Designing a minibinder against a split barrel stress protein

A tryptophan on a helix, set beside a stretch of beta strands, was the most distinctive residue of this binding site. The target was a general stress protein with an FMN-binding split barrel domain, and the binder was a 94-residue miniprotein. Every complex described here was modelled, and every binding outcome was predicted from those models rather than measured.

Target sequence: MSLSLEDLSRKMKDIDFAMLATRAKGGAIGSRPMSNNREVDYDGTAWFFTDETAFMVSDMEADSAVNLSYQGKSGLLGHRPFFVAVEGRAALIRDRTQFEAHWTKGLERWWPQGIQTPGLVLIQVIGERAHYWDGEKEGEILLEGIK

Starting binder: SLSYEELKAKAKRDGKLTPDEFESFMKQLMRRQGMEDADDFPPSSFNQEFFADDGDPNTITFKDSGEDFVEFAEQFVEQSKRQAEYARRLLADS

Computed backbone of the complex, before any changes:
């Protein structure tokens, strides 16, 4: 049986970071860890703050196709970790109202000017399809149309 | 600017780094482990649960010892490297 979005969201809530993969000009694929906001239930869209000068920002402006993957902890019996890969598209947001809506405690450690930070960018990763591995179970969840 | 070994020693000795030193340390660690995208590392990737809240925004103070932090950082980078490799295969195949 396929997981529900609610089940997927519950499993993702315990994961500290996601790997965001982007396609650079020339076809190379870059990937970097992004902090997972564990205070918010995943609803098919993930949100990340970054800096206008990051290479991934230029990647996503040129080609919005992205992959976002999450790896959970091993189960209580030492099973393989829960894993999900989300195929999706990135939108780059520079709107201060949206910064305010998605700002989380602790980000001032990295951006002391908060939502006023010059060059701040909010990445919206709109999931289209999630493929998951949960021990020996495997499945997909379609994320399009959840708006 | 400080080398990787200097930053590692400072972290172990002081139990804290500035945000710039932390970013430099993590990027240098990632480069040493062969991650080609180290320059794209967003230091906010660490959740605030790993750091003490001492009210000083210019200091990253570790909840555990500096030695435990360095060990955790090395494990974090190794895990990130493995997940990056997996993600590359998924994106290349799609």
């Amino acid at each position: 049986m396929s997981l529900s979005l609610e089940d997927l969201s519950r499993k993702m809530k315990d994961i500290d970071f996601a790997m965001l993969a982007t396609r650079a000009k020339g076809g190379a694929i870059g990937s970097r860890p992004m902090s997972n906001n564990r205070e918010v239930d995943y609803d098919g869209t993930a949100w990340f703050f970054t800096d206008e000068t990051a290479f991934m920002v230029s990647d996503m402006e040129a080609d919005s196709a992205v992959n976002l993957s999450y790896q959970g902890k091993s189960g209580l019996l030492g099973h393989r970790p829960f894993f999900v890969a989300v195929e999706g598209r990135a939108a780059l947001i520079r709107d201060r109202t949206q910064f305010e809506a998605h700002w989380t405690k602790g980000l001032e450690r990295w951006w002391p000017q908060g939502i006023q930070t010059p060059g701040l960018v909010l990445i919206q990763v709109i999931g289209e399809r999630a493929h998951y591995w949960d021990g020996e179970k495997e499945g997909e969840i379609l994320l399009e149309g959840i708006k | 600017s400080l080398s990787y070994e200097e930053l590692k020693a400072k972290a172990k000795r002081d139990g804290k780094l500035t945000p710039d030193e932390f970013e430099s340390f993590m990027k240098q660690l990632m480069r040493r482990q062969g991650m080609e995208d180290a320059d794209d590392f967003p230091p906010s990737s660490f959740n605030q649960e790993f750091f003490a809240d001492d009210g000083d925004p210019n200091t990253i103070t570790f909840k555990d010892s500096g030695e435990d932090f360095v060990e955790f950082a090395e494990q974090f980078v190794e895990q990130s490297k493995r997940q990056a490799e997996y993600a590359r295969r998924l994106l290349a195949d799609s």

That tryptophan was the target's W110. At the start, a long binder loop ran across it and along the target strand bearing S31 to S35, while the binder's third helix lay over target F17, M19 and I29. All mutations were in the binder, and each mutant was built on the running best and compared with it.

The first mutant, A87E with A92E, ranked worse than the start. Both alanines sat in the third helix, A87 grazing target A21 and S69 and A92 grazing target I29. With the glutamates, the binder could not be placed reliably. Long, charged side chains may have fitted poorly against these uncharged neighbours.

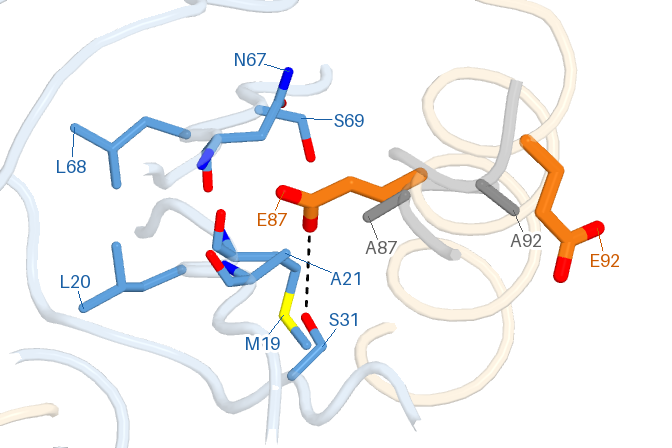
A87E and A92E, with old side chains in gray, new ones in orange and target residues, including A21, N67 and S69, in blue. In every panel, a dashed line is a polar contact in that particular model; the text counts only contacts that most of the models share.

P43L with Q83A was predicted to diminish binding. In the loop, P43 had rested against target W110, and in the third helix Q83 had reached target F17, M19 and Q71. No dependable binding geometry emerged. Losing either the proline's rigidity or the glutamine's reach could have been responsible.

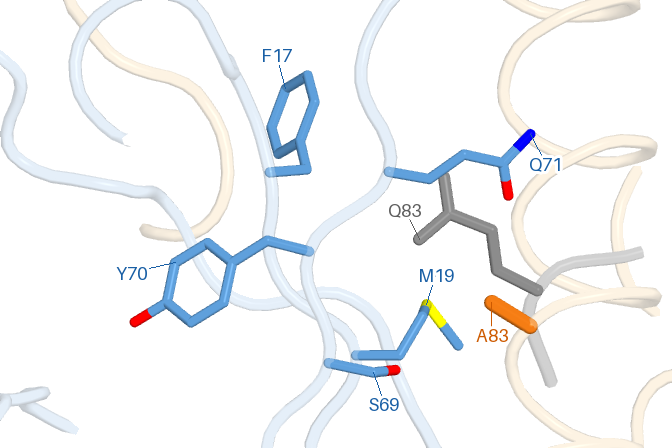
Q83A beside target F17, M19 and Q71.

Computed binding went down with S45D, F46M, I60V and L90Y. Loop residue S45 had hydrogen-bonded to the backbone of target P33, and I60, on the second strand, had touched target R109 and W110. F46 and L90 had made little or no steady contact. The mutant's placement was uncertain, so its contacts could not identify a cause.

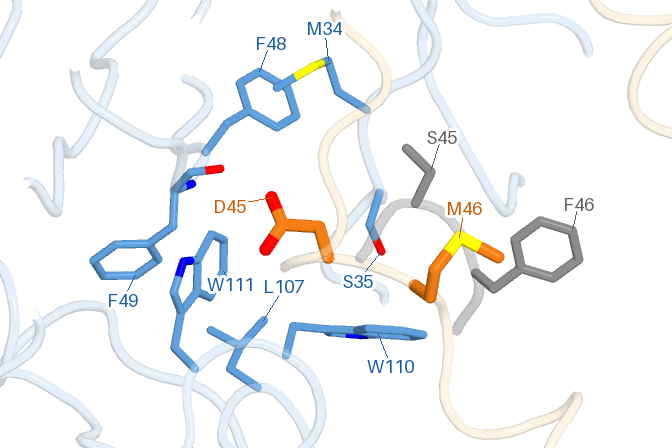
S45D and F46M laid onto the earlier pose, near target M34, S35, W110 and W111.

D40L, on its own, ranked far worse. This loop aspartate had formed a salt bridge with target R32 and hydrogen bonds to the backbone of target F55 and M56, at the start of a helix. Backbone NH groups exposed at such a helix end suit a carboxylate. Leucine can make neither interaction, which probably explains why the model found no convincing arrangement for the complex.

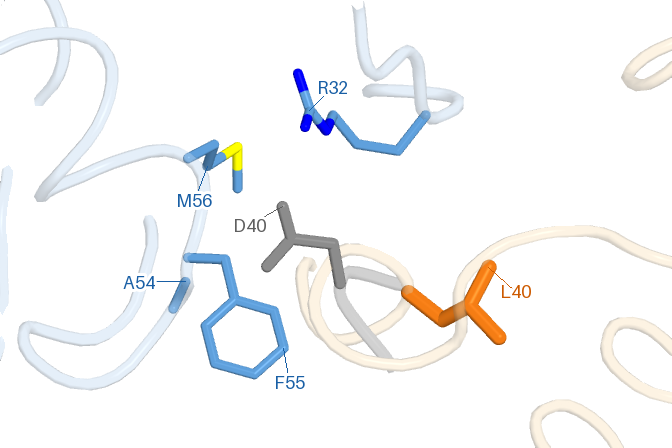
D40L laid onto the earlier pose, with target R32, A54, F55 and M56.

S45A, N47H and S80A together were predicted to boost binding and gave a new running best. In the loop, A45 gave up the serine's hydrogen bond but lay against target P33 and M34, while H47 traded hydrogen bonds with target D16 and S35 for contact with R38. In the third helix, A80 touched target F17 as well as M19, Q83 gained a hydrogen bond to the backbone of target S69, and Y86 lost target W133. Alanine plausibly suited these nonpolar patches better than serine, though no mutation was tested alone.

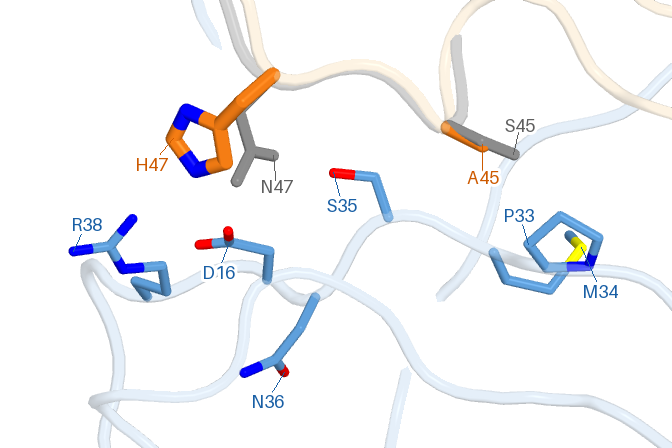
S45A and N47H among target D16, P33, M34 and R38.

With P19K and P42N, computed binding went up, and both were carried forward. P19, in the second helix, had only brushed target R109, whereas the lysine hydrogen-bonded to its backbone and touched target W110. Loop position 42 moved from target R32 and M34 to W111, and binder H47 gained a hydrogen bond to the backbone of target N36. Removing the prolines may have let the chain settle differently around the tryptophans.

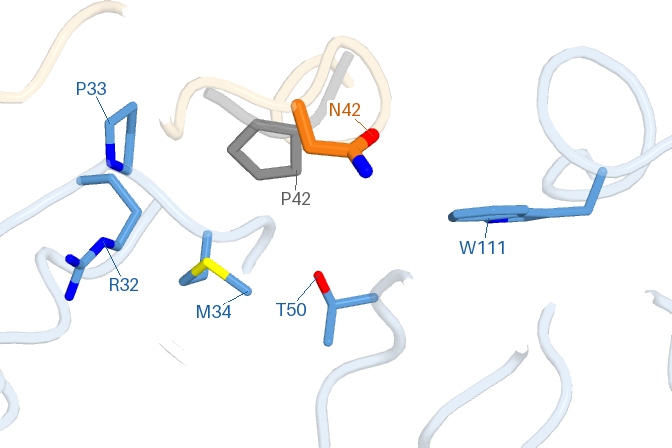
P42N with target R32, M34 and W111.

The mutant carrying E36R, D37G, Y86E and L90K ranked better and became the running best. E36 had lacked a steady partner, but R36 lay along target A28, I29 and G30 and formed a backbone-to-backbone hydrogen bond with S31. G37 lost the aspartate's bond to that same serine, and its flexibility perhaps helped the loop pair with the strand. In the third helix, position 86 stayed against target F83, and K90 made fuller contact with target A85. Elsewhere, binder T59 gained a hydrogen bond to target R109 as binder K19 lost its own.

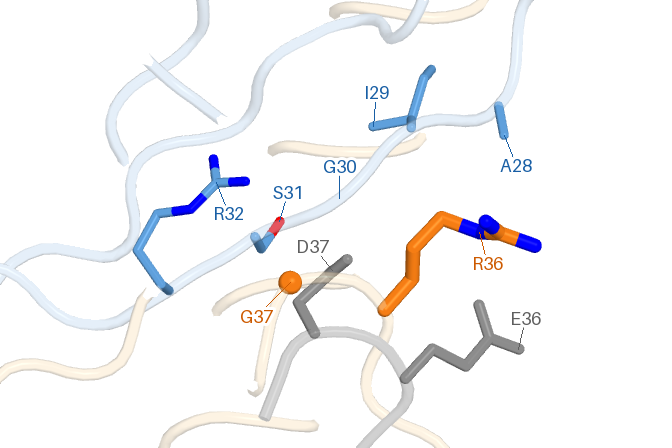
E36R and D37G along target A28 to R32.

Q48W, A80Y and Q83W were predicted to diminish binding sharply. Loop residue Q48 had touched target R109, A80 had sat against target F17 and M19, and Q83 had nestled among target M19, Y70, Q71 and F83 while bonding to the S69 backbone. The mutant could not be docked with any certainty, suggesting too little room for the added rings.

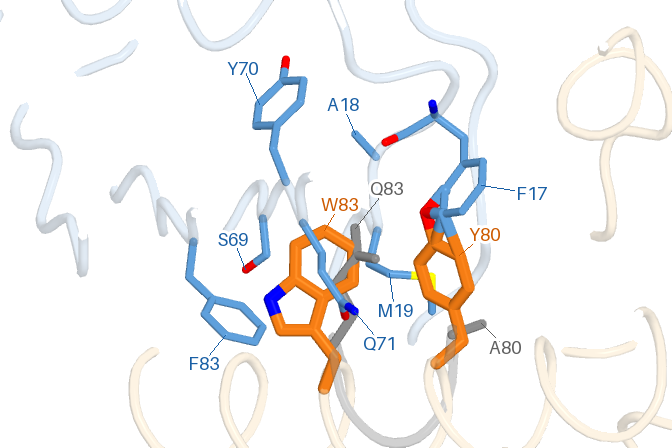
A80Y and Q83W facing target F17, M19, S69 and Q71.

A87S alone ranked better and was kept. Like the alanine, this third-helix serine lay against target N67. Binder K90 gained contact with target H131, while binder S44 lost target W111. The small hydroxyl may have suited its polar neighbour, but no new hydrogen bond appeared, and the contacts did not clearly explain the gain.

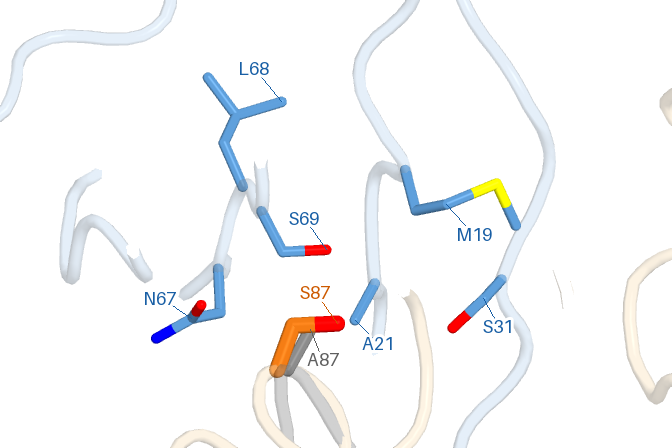
A87S near target A21, S31, N67 and S69.

Computed binding went far down with F46A, F51K, Q83D and L91G. In the loop, F46 had bonded to target W110 through the backbone, and F51 had leaned on the same tryptophan. Q83 had bonded to the backbone of target F17 and S69, and L91 had filled a patch formed by target A21, T22, I29, A65 and V66. No trustworthy pose remained. Lost hydrophobic surface and a shorter, charged residue at 83 were both plausible causes.

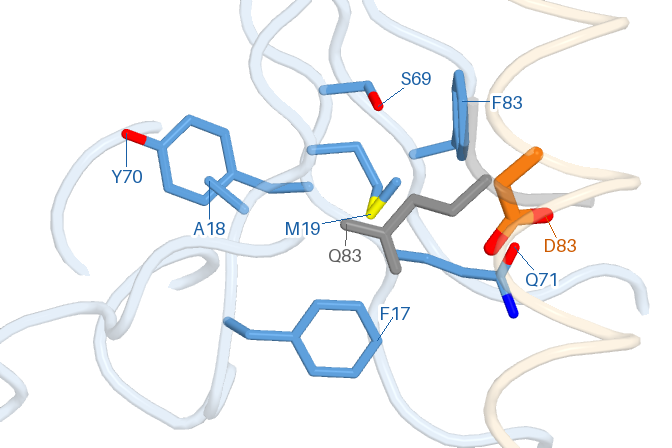
Q83D laid onto the earlier pose, with target F17, M19, S69 and Q71.

D40N with E86F ranked far worse. N40 still touched target F55 and M56, but lost the hydrogen bonds to their backbone and the salt bridge to target R32. F86 kept target W133 and exchanged target F83 for A85. Taken with D40L, this suggested that position 40 needed the charge as well as the shape of aspartate, although E86F may have contributed.

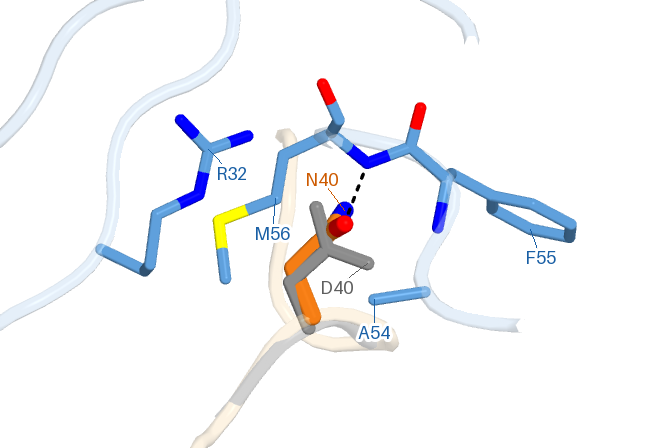
D40N beside target R32, A54, F55 and M56.

F46Y and E86D were predicted to diminish binding greatly. Y46 lost the backbone hydrogen bond to target W110, and the shorter D86 no longer reached target F83 or W133. Binder H47 also lost its bonds to the backbone of target D16 and N36. Even these chemically conservative mutations appeared to loosen both loop and helix.

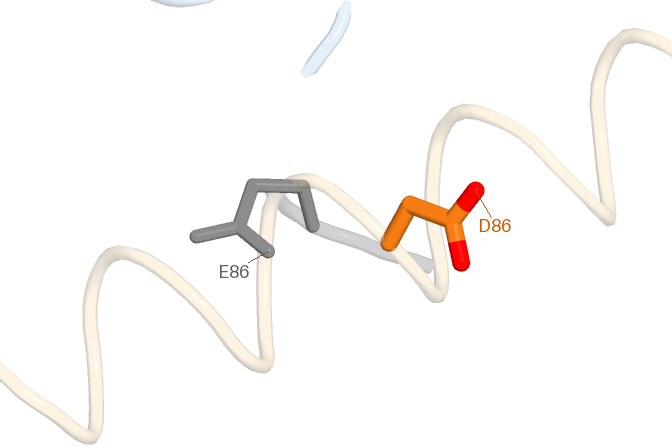
E86D with the old binder laid onto the new pose and no target residue close enough to draw.

S44A with R88E sent computed binding up, and this mutant became the running best. Loop residue A44 added target W111 to the serine's contact with W110. In the third helix, E88 kept the arginine's contact with target I29 and added a hydrogen bond to target S31, while binder R36 drew away from target A28 and G30. Either a less polar side chain beside the tryptophans or the new bond could have helped.

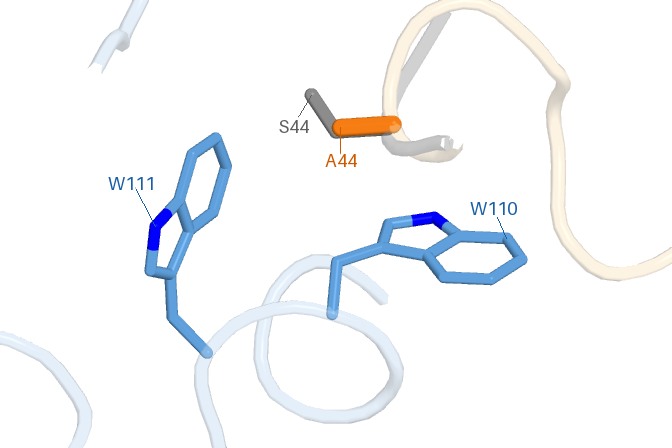
S44A next to target W110 and W111.

The combination of F76L, Q83Y and E88L, all in the third helix, ranked far worse. The binder shifted on the target. L76 left target P33 for M19 and Q71, Y83 lost the bonds to target S69 and lay against target F83 and W133, and L88 gave up target S31 for the patch that binder L91 had occupied. The new hydrophobic contacts apparently did not make up for the lost hydrogen bonds and altered position.

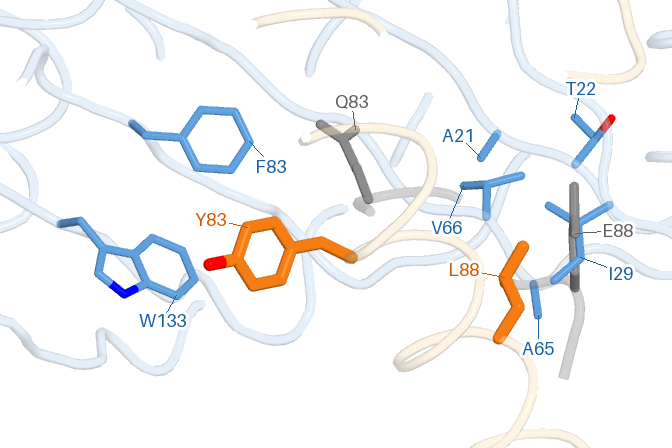
Q83Y and E88L with the old binder laid onto the new pose, near target A21, I29, F83 and W133.

D39I, A45I, Q83M and A84V drove computed binding steeply down. In the loop, I39 kept contact with target F55 and I45 spread from target P33 onto F17, M34 and S35, but binder F46 and H47 lost hydrogen bonds. In the helix, M83 stayed in the glutamine's site without bonding to target S69, and V84 only skimmed target M19, where alanine had rested. The added bulk may have pushed polar partners apart.

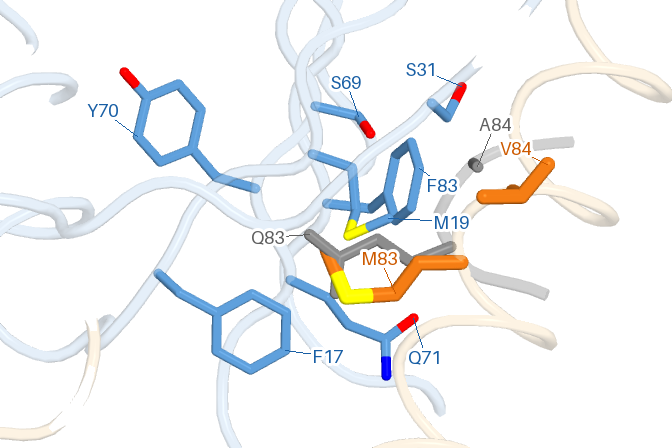
Q83M and A84V with target F17, M19, S69 and Q71.

The overall best was therefore the mutant that added S44A and R88E. It also carried P19K, E36R, D37G, P42N, S45A, N47H, S80A, Y86E, A87S and L90K. It ranked far better than the start, and its interface was predicted with confidence.

Final binder: SLSYEELKAKAKRDGKLTKDEFESFMKQLMRRQGMRGADDFNPAAFHQEFFADDGDPNTITFKDSGEDFVEFAEQFVEQAKRQAEESERKLADS

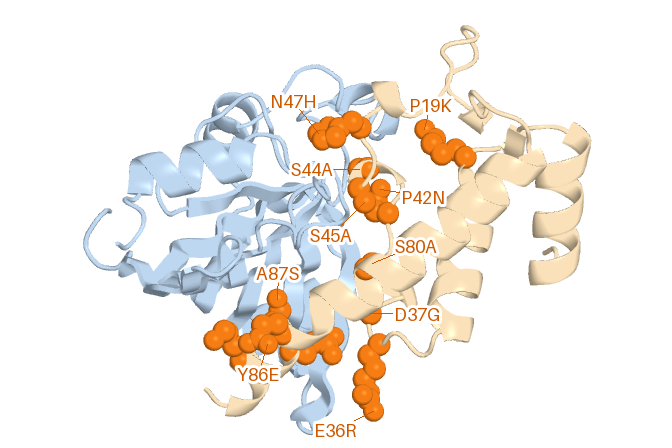
The final complex, with the target in pale blue, the binder in pale orange and side chains that differ from the start as orange spheres.

In the binder's loop, the predictions favored aspartate at 40, pairing with target R32 and the backbone of F55 and M56. They favored alanines at 44 and 45 against the target's tryptophans and P33, histidine at 47 near target D16 and R38, and backbone pairing between position 36 and target S31. Binder P43, F51 and I60 supplied nonpolar cover for target W110.

In the third helix, the predictions favored glutamine at 83 to bond with target S69, small residues at 80 and 84 over target M19, and serine at 87 beside target N67. Glutamates at 86 and 88 reached target W133 and S31 respectively, and leucine at 91 filled the patch around target I29. Every mutant that replaced Q83 ranked lower, though only D40L and A87S were tested singly, so the other preferences remained inferences. The predictions weighed against removing the charge at 40, crowding the small positions, and trading well-placed hydrogen bonds for hydrophobic bulk.